# Substitutions in a minibinder designed against Trichosporonaceae Endonuclease V

The target was Endonuclease V from Trichosporonaceae.

Target sequence: MPDMTDTHTGPILAIDVQYVDDTGYAAAVLFDTWTASKPLHVFTHVEHNVAEYQPGQFYKRELPPVLALLAASPTPPAVVVIDGFVNLDAAGRPGLGQHLFDALGGKVPIVGVAKNPFRLHGEEGEPEEQGGPGAITRGSSVRPLYVTSAGMSQTTAEELVIGMHGQHRLPTMLKLVDQEARKASKRSAT

Starting minibinder sequence: MDFIDKLADAAKGKPDPELIAVIIYVLEWYASPEEVAELRAKLLEGASPEQRREVEEQLKRLRQ

Modelled complex:
């Protein structure tokens, strides 16, 4: 039985990265419990000259800004939450979250929370396989969130994300990190 | 098992002392000293003396 107290007690670091051309605008929000309504720390990182996307090597593009945010955290996070996927599909095809989990030696649970289902070429014709893992609903929204995880059971990850602060589809802390990443990208564009 | 290799591969395309230092620093939080030593050796394989000095300088700044 996994030790659930390590994944339930925080601190939690939520991360979002917005890419514009060859620049990654990364934001992080550190919060002390899954139900927190306010952050402990909010910070950003700009990654210049990000690697071009290469199939099977996208960790070269996506890992550096995430690692920079981790290093900038005032305390080691007990869990990391990303805007995206740990597993891309039911077969377990790895996304950013799985690569991050592996890169951290399997030492830190990773939870992925995606706003849209993952889609591959030709998969739209199979409705029971659409949506990918972990669809949940929050608030009065009919649009689900899609939860994936590594180092934490799927059921636990879903329950934790469902319980996060906020009355809307997107939890308060995840909305904050999305807003901070978008603000960072827009400030550089003006 | 292969996480050390994955991190080393991420660093090799554009060896950047700051990125190397960040990787080492973050893994110091979570990994054993033995694992960190192995990672350091792989990341610095083929590094020039100047690159090694820059990594150490960056690590000292992160560890403050």

All structures and outcomes were computed rather than measured, with each effect resting on how a modelled interface scored.

## Isoleucine in place of Lys6

Isoleucine in place of Lys6, in the binder's first helix, was predicted to be beneficial. Lysine had packed against the target's Tyr59 and formed a salt bridge with its Asp102, whereas isoleucine only grazed Tyr59. These diminished contacts did not explain the gain, but the mutant became the best design so far.

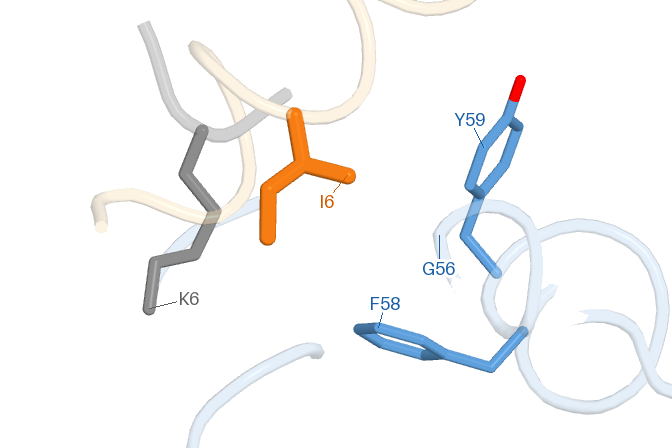
Isoleucine in place of Lys6 near the target's Phe58 and Tyr59, with the old side chain gray (laid onto the new pose), the new one orange and target residues blue. Here and below, any dashes link polar atoms that lie close in one sampled model; the discussion ignores those that don't recur across predictions.

## Tyrosine in place of Val26

With tyrosine in place of Val26, in the second helix, the binder was predicted to bind far worse. Valine had rested against the target's Leu70, Ala71 and Leu104, but the mutant could not be placed with confidence. The site probably lacked room for a large ring, and valine was retained.

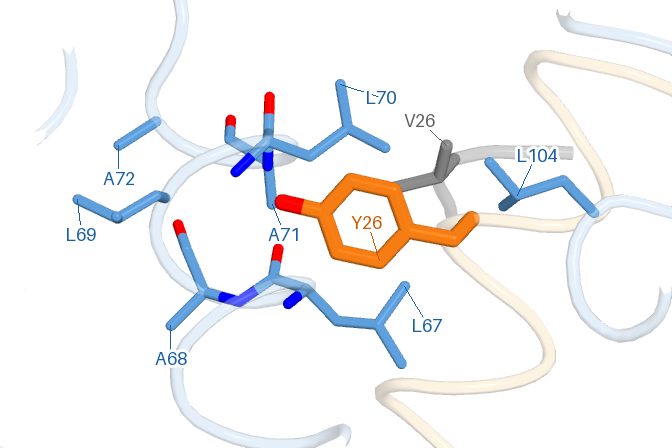
Tyrosine in place of Val26, laid onto the earlier pose beside the target's Leu70, Ala71 and Leu104.

## Valine in place of Phe3, aspartate in place of Glu35

Valine in place of Phe3 (first helix) and aspartate in place of Glu35 (third helix) were together expected to reduce affinity greatly. Valine still met the target's Asp102 and Ala103, though with a smaller side chain, while the shorter aspartate lost glutamate's salt bridge to the target's Lys107. Either change could have been responsible, and neither was kept.

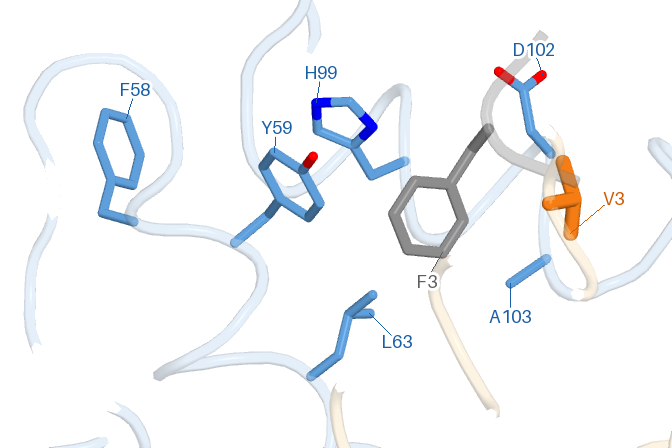
Valine in place of Phe3, with the target's Asp102 and Ala103.

## Lysine in place of Asp2

The mutant with lysine in place of Asp2, in the N-terminal loop, was inferior by the score and was discarded. Aspartate had only brushed the target's Asp102, and lysine made no persistent contact. The contacts offered little explanation, although a positive charge at the start of a helix may have made that helix less stable.

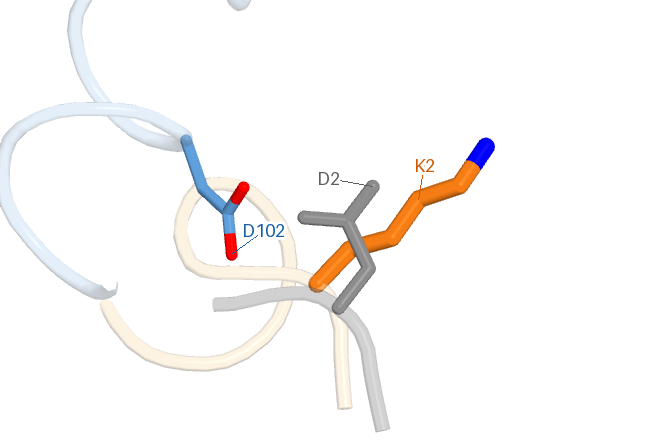
Lysine in place of Asp2, with the target's Asp102.

## Proline in place of Ile23, phenylalanine in place of Leu27

Proline in place of Ile23 and phenylalanine in place of Leu27, both in the second helix, were predicted to be deleterious as a pair and were rejected. Proline preserved the contact with the target's Leu67, and phenylalanine reached its Gly105 as well as Leu104. Proline lacks the amide hydrogen needed for helical hydrogen bonding, which offered a plausible but untested cause.

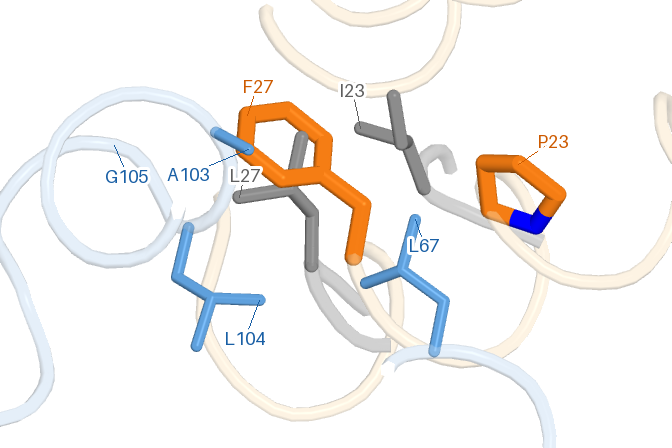
Proline in place of Ile23 and phenylalanine in place of Leu27, with the target's Leu67, Leu104 and Gly105.

## Leucine in place of Ala10

Leucine in place of Ala10, in the first helix, was expected to enhance affinity greatly. In the best design so far, alanine had no consistent contact, whereas leucine lay against Lys60, Leu63 and Pro64 of a target helix. The longer side chain apparently filled a nonpolar patch that a methyl group could not reach. This mutant, which also carried Ile6, became the best design so far.

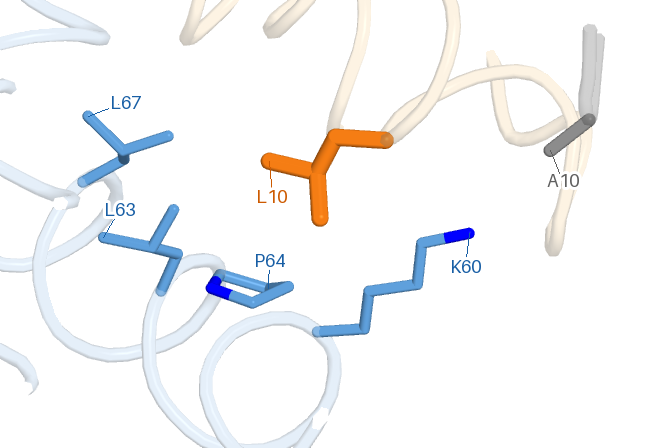
Leucine in place of Ala10 beside the target's Lys60, Leu63 and Pro64, with the old binder laid onto the new pose.

## Tyrosine in place of Phe3, glutamine in place of Leu10

A mutant carrying tyrosine in place of Phe3 and glutamine in place of Leu10 was predicted to bind much worse and was dropped. Phenylalanine had contacted the target's Ala103 and Gly105; tyrosine lay against Tyr59, Leu63, Asp102 and Ala103. Of leucine's partners, glutamine kept only Lys60. The binder's Ile6 lost its packing on the target's Asp102 and Ala103, and its Asp9 lost a salt bridge to Lys60. New contacts from the second helix evidently did not offset this disturbance of the first.

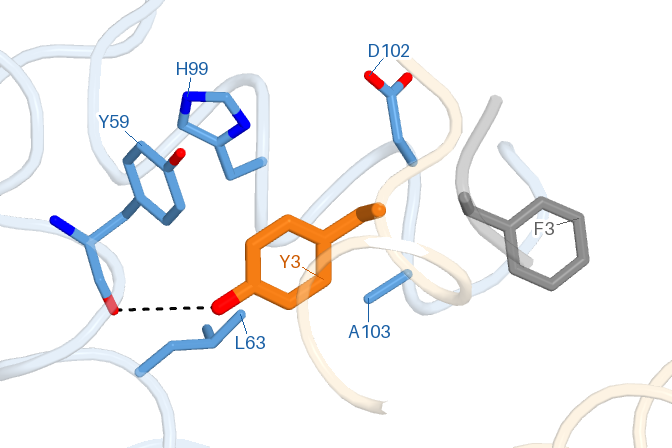
Tyrosine in place of Phe3 near the target's Tyr59, Leu63, Asp102 and Ala103, with the old binder laid onto the new pose.

## Asparagine in place of Leu27

Asparagine in place of Leu27 was predicted to be deleterious. Leucine had packed against the target's Leu104, while the shorter, polar asparagine made only glancing contact with Ala103 and Leu104. The loss of nonpolar packing was the likely cause, so leucine stayed.

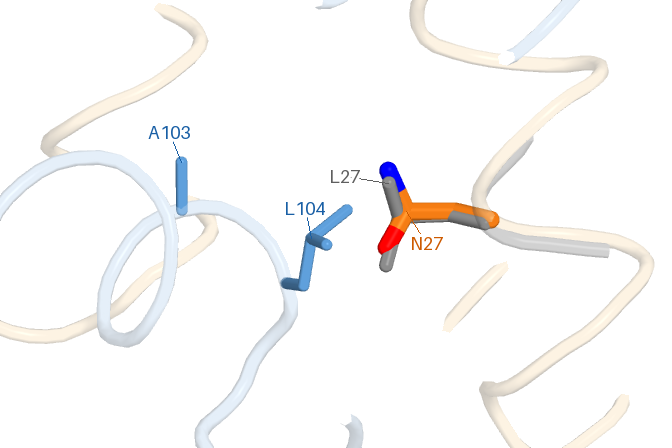
Asparagine in place of Leu27, with the target's Ala103 and Leu104.

## Glutamate in place of both Asp9 and Leu10

Glutamate in place of both Asp9 and Leu10 gave a mutant that was far inferior by the score. Glu9 lost the salt bridge to the target's Lys60, and Glu10 exchanged leucine's packing for a hydrogen bond to the target's Tyr59. The binder's Phe3 and Ile6 also shifted their contacts, and its Asp2 came near the like-charged Asp102 of the target. A charged group probably suited the Leu10 patch poorly, though the two effects could not be separated. Neither substitution was adopted.

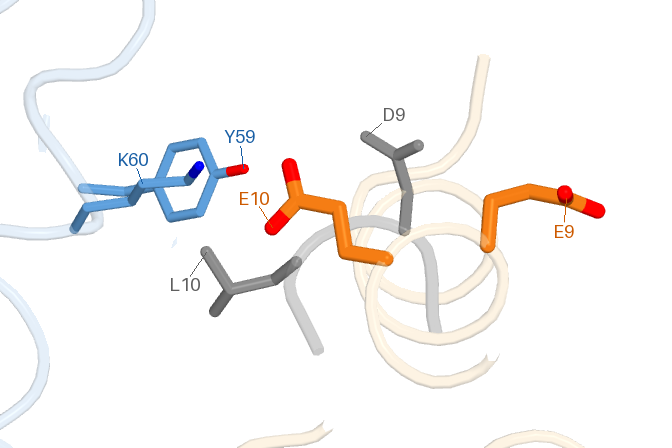
Glutamate in place of Asp9 and Leu10 near the target's Tyr59 and Lys60, with the old binder laid onto the new pose.

## Leucine in place of Phe3, arginine in place of Tyr30

Leucine in place of Phe3, combined with arginine in place of Tyr30 in the second helix, was expected to reduce affinity sharply and was rejected. Tyrosine had packed against the target's Pro76, Lys107 and Val108 and hydrogen-bonded to the backbone of its Pro77. No reliable pose emerged for the mutant, so any cause remained speculative, but two aromatic rings had been removed and a positive charge introduced near Lys107.

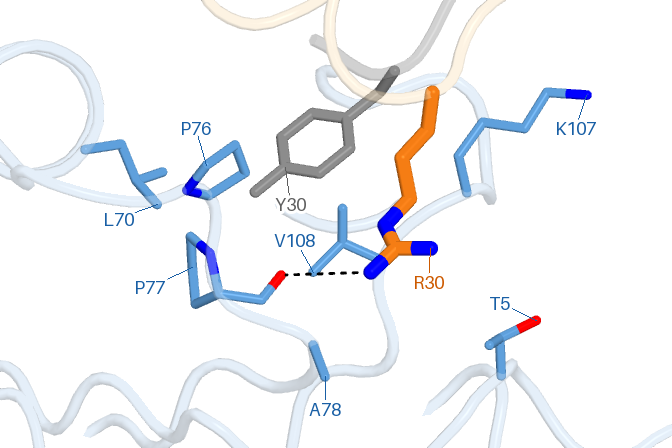
Arginine in place of Tyr30, with the target's Pro76, Pro77, Lys107 and Val108.

## Tryptophan in place of Tyr30

Tryptophan in place of Tyr30 was predicted to be neutral. It kept tyrosine's packing partners, added the target's Pro77 and Leu104, and traded the hydrogen bond to Pro77 for a backbone hydrogen bond with Lys107. The binder's neighboring Trp29 left the target's Ala71 and Pro77 and gained Thr75. These loops seemed to accept either large aromatic ring, and the best design so far kept tyrosine.

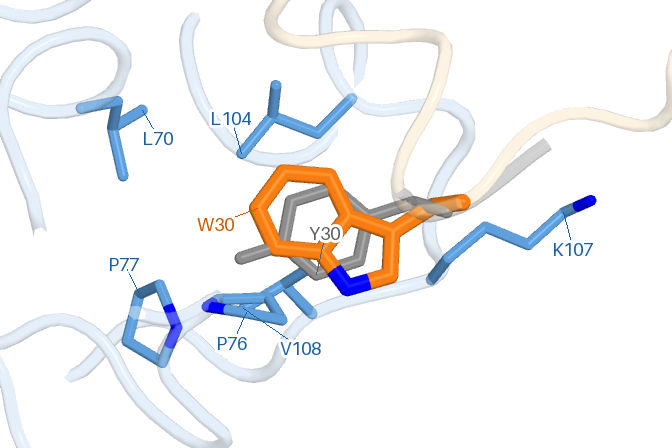
Tryptophan in place of Tyr30, with the target's Pro76, Pro77, Leu104, Lys107 and Val108.

## Aspartate in place of Leu10, phenylalanine in place of Tyr25

With aspartate in place of Leu10 and phenylalanine in place of Tyr25 (second helix), the binder was predicted to bind far worse. Phenylalanine met the target's Ala71 as tyrosine had. Aspartate hydrogen-bonded to the target's Tyr59 but lost leucine's packing, and the binder's Phe3 and Ile6 again shifted. This resemblance to the glutamate mutant pointed toward position 10 without isolating it. Both substitutions were abandoned.

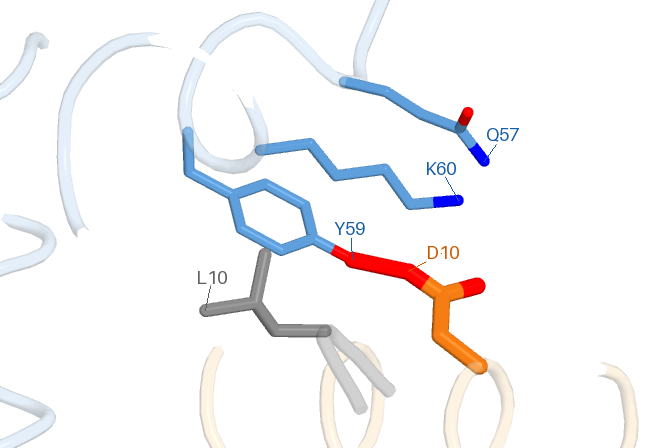
Aspartate in place of Leu10 near the target's Tyr59 and Lys60, with the old binder laid onto the new pose.

## Asparagine in place of Trp29, histidine in place of Leu62

Asparagine in place of Trp29 (second helix) and histidine in place of Leu62 (fourth helix) left the score about level and were not carried forward. Tryptophan had covered the target's Leu70, Ala71, Pro76 and Pro77, of which asparagine kept only Pro76. Histidine, like leucine, merely skimmed Ala71. The binder's Tyr30 also lost the target's Pro76, and its Glu35 lost the salt bridge to Lys107. The contacts did not explain why these losses cost so little.

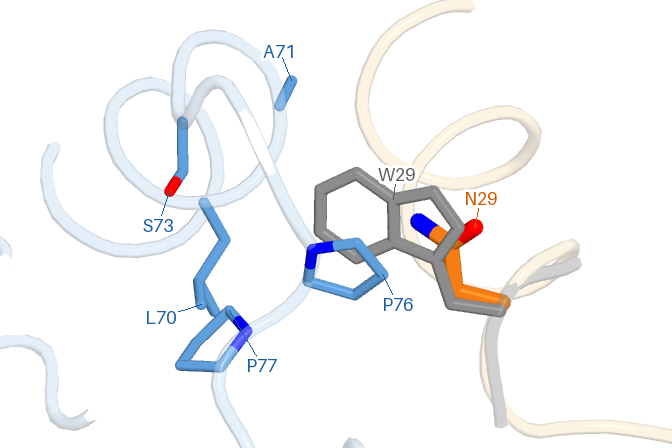
Asparagine in place of Trp29, with the target's Leu70, Ala71, Pro76 and Pro77.

## Histidine in place of Phe3

Histidine in place of Phe3 was predicted to be strongly deleterious, and phenylalanine was retained. Both rings lay against the target's Ala103 and Gly105, so the contacts alone did not account for the result. Together with the earlier mutants containing valine, tyrosine or leucine here, it suggested a preference for a large, wholly nonpolar ring.

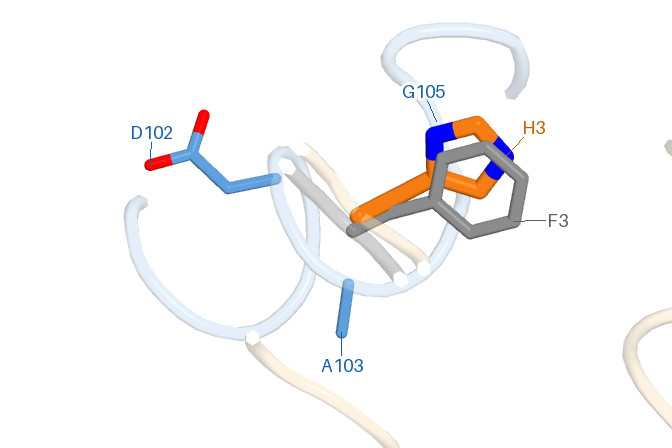
Histidine in place of Phe3, with the target's Ala103 and Gly105.

## Serine in place of Leu7, histidine in place of Tyr30

Serine in place of Leu7 (first helix) and histidine in place of Tyr30 were jointly expected to reduce affinity greatly. Serine scarcely reached the target's Ala103, on which leucine had packed. Histidine retained the target's Lys107 and Val108 and formed a backbone hydrogen bond with Lys107, but lost Pro76 and Pro77; the binder's Trp29 also left Ala71. Smaller, more polar side chains probably covered these surfaces less well, and the pair was discarded.

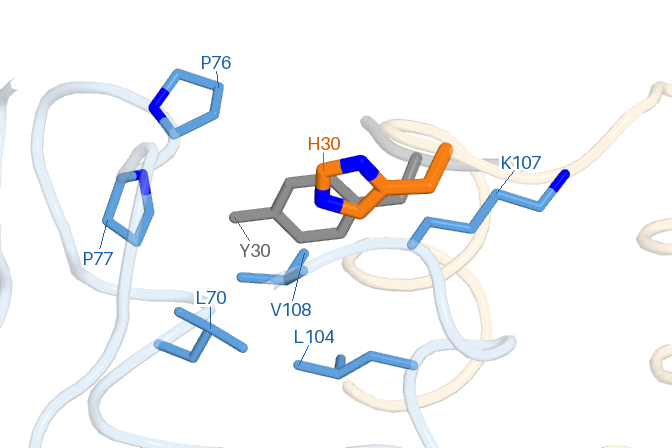
Histidine in place of Tyr30, with the target's Pro76, Pro77, Lys107 and Val108.

## Phenylalanine in place of Leu19, valine in place of Ala31

Phenylalanine in place of Leu19 (second helix) and valine in place of Ala31 (the following loop) gave a mutant that was superior by the score. Phenylalanine extended leucine's contact with the target's Pro64 to Leu67, and valine lightly touched the target's Leu104 and Lys107, where alanine had made no lasting contact. The added nonpolar contact may have outweighed the loss of the binder's Glu35 salt bridge, though neither substitution was tested alone. The mutant became the best design so far.

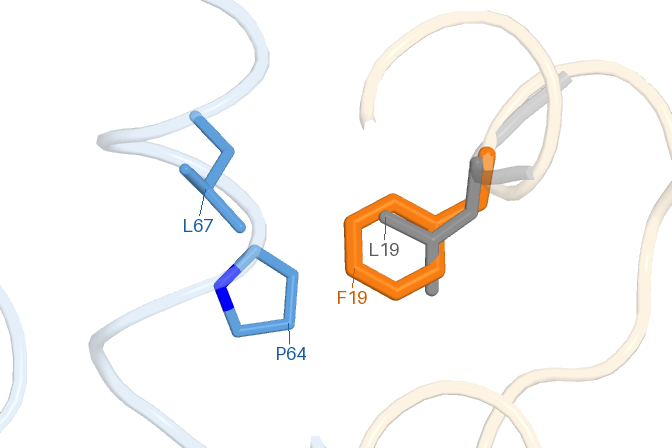
Phenylalanine in place of Leu19, with the target's Pro64 and Leu67.

## Glycine in place of Leu7, glutamate in place of Leu10

Glycine in place of Leu7 with glutamate in place of Leu10 was predicted to be highly deleterious and was not kept. Neither new residue held a stable contact, and the pose shifted. The binder's Ile6 lost the target's Asp102 and Ala103, while its Val26, Val31 and Glu35 gained contacts with Leu104 or Lys107. Removing both leucines probably left the first helix poorly anchored, and glycine may also have destabilized it.

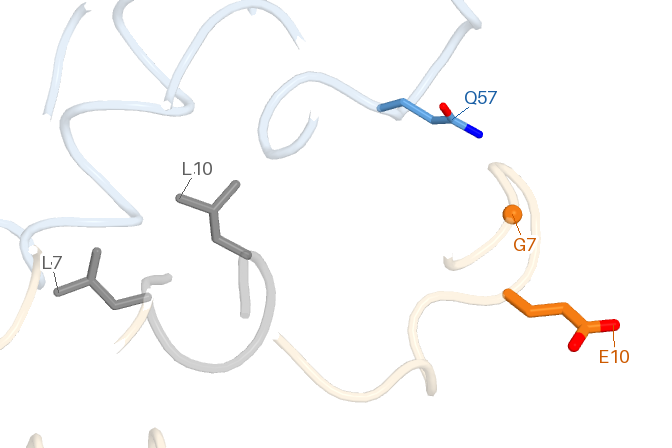
Glycine in place of Leu7 and glutamate in place of Leu10, with the target's Gln57 and the old binder laid onto the new pose.

## The final design and the target's preferences

The best design overall carried Ile6, Leu10, Phe19 and Val31. It had a confidently modelled interface and was predicted to bind far better than the starting design.

Final sequence: MDFIDILADLAKGKPDPEFIAVIIYVLEWYVSPEEVAELRAKLLEGASPEQRREVEEQLKRLRQ

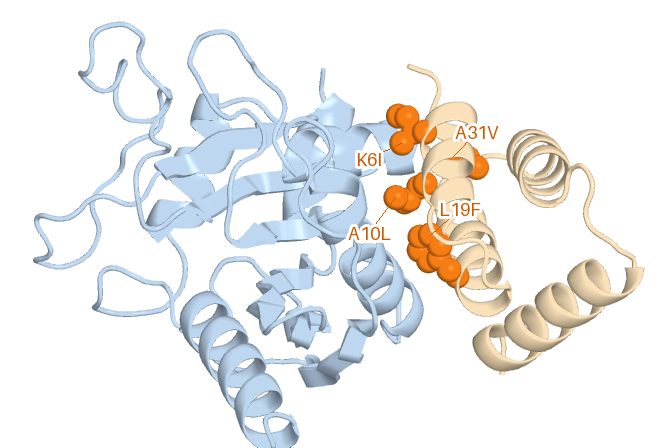
The final complex, with the target pale blue, the binder pale orange and side chains that differ from the start as orange spheres.

The predictions favored a largely nonpolar face formed by the binder's first two helices. On the first, the clearest preferences were for leucine at position 10, against the target's Lys60, Leu63 and Pro64, and phenylalanine at position 3, against its Ala103 and Gly105. Isoleucine was preferred to lysine at position 6. Leucine at position 7 also appeared useful, although it was replaced only in double mutants.

On the second helix, the predictions favored a compact valine at position 26, against the target's Leu70 and Ala71, leucine at position 27, against its Leu104, and tyrosine or tryptophan at position 30, against the loops bearing Pro76 and Lys107. Phe19 and Val31 were favored as a pair. Trp29 and the Glu35 salt bridge seemed more dispensable, while the salt bridges from the binder's Asp9 and Lys14 to the target's Lys60 and Glu47 were never tested in isolation.

The predictions disfavored a bulky ring at position 26, lysine at position 2 and polar replacements for Phe3 or Leu27. On the evidence of double mutants, they also argued against polar or acidic residues at position 10 and against proline or glycine within the binding helices.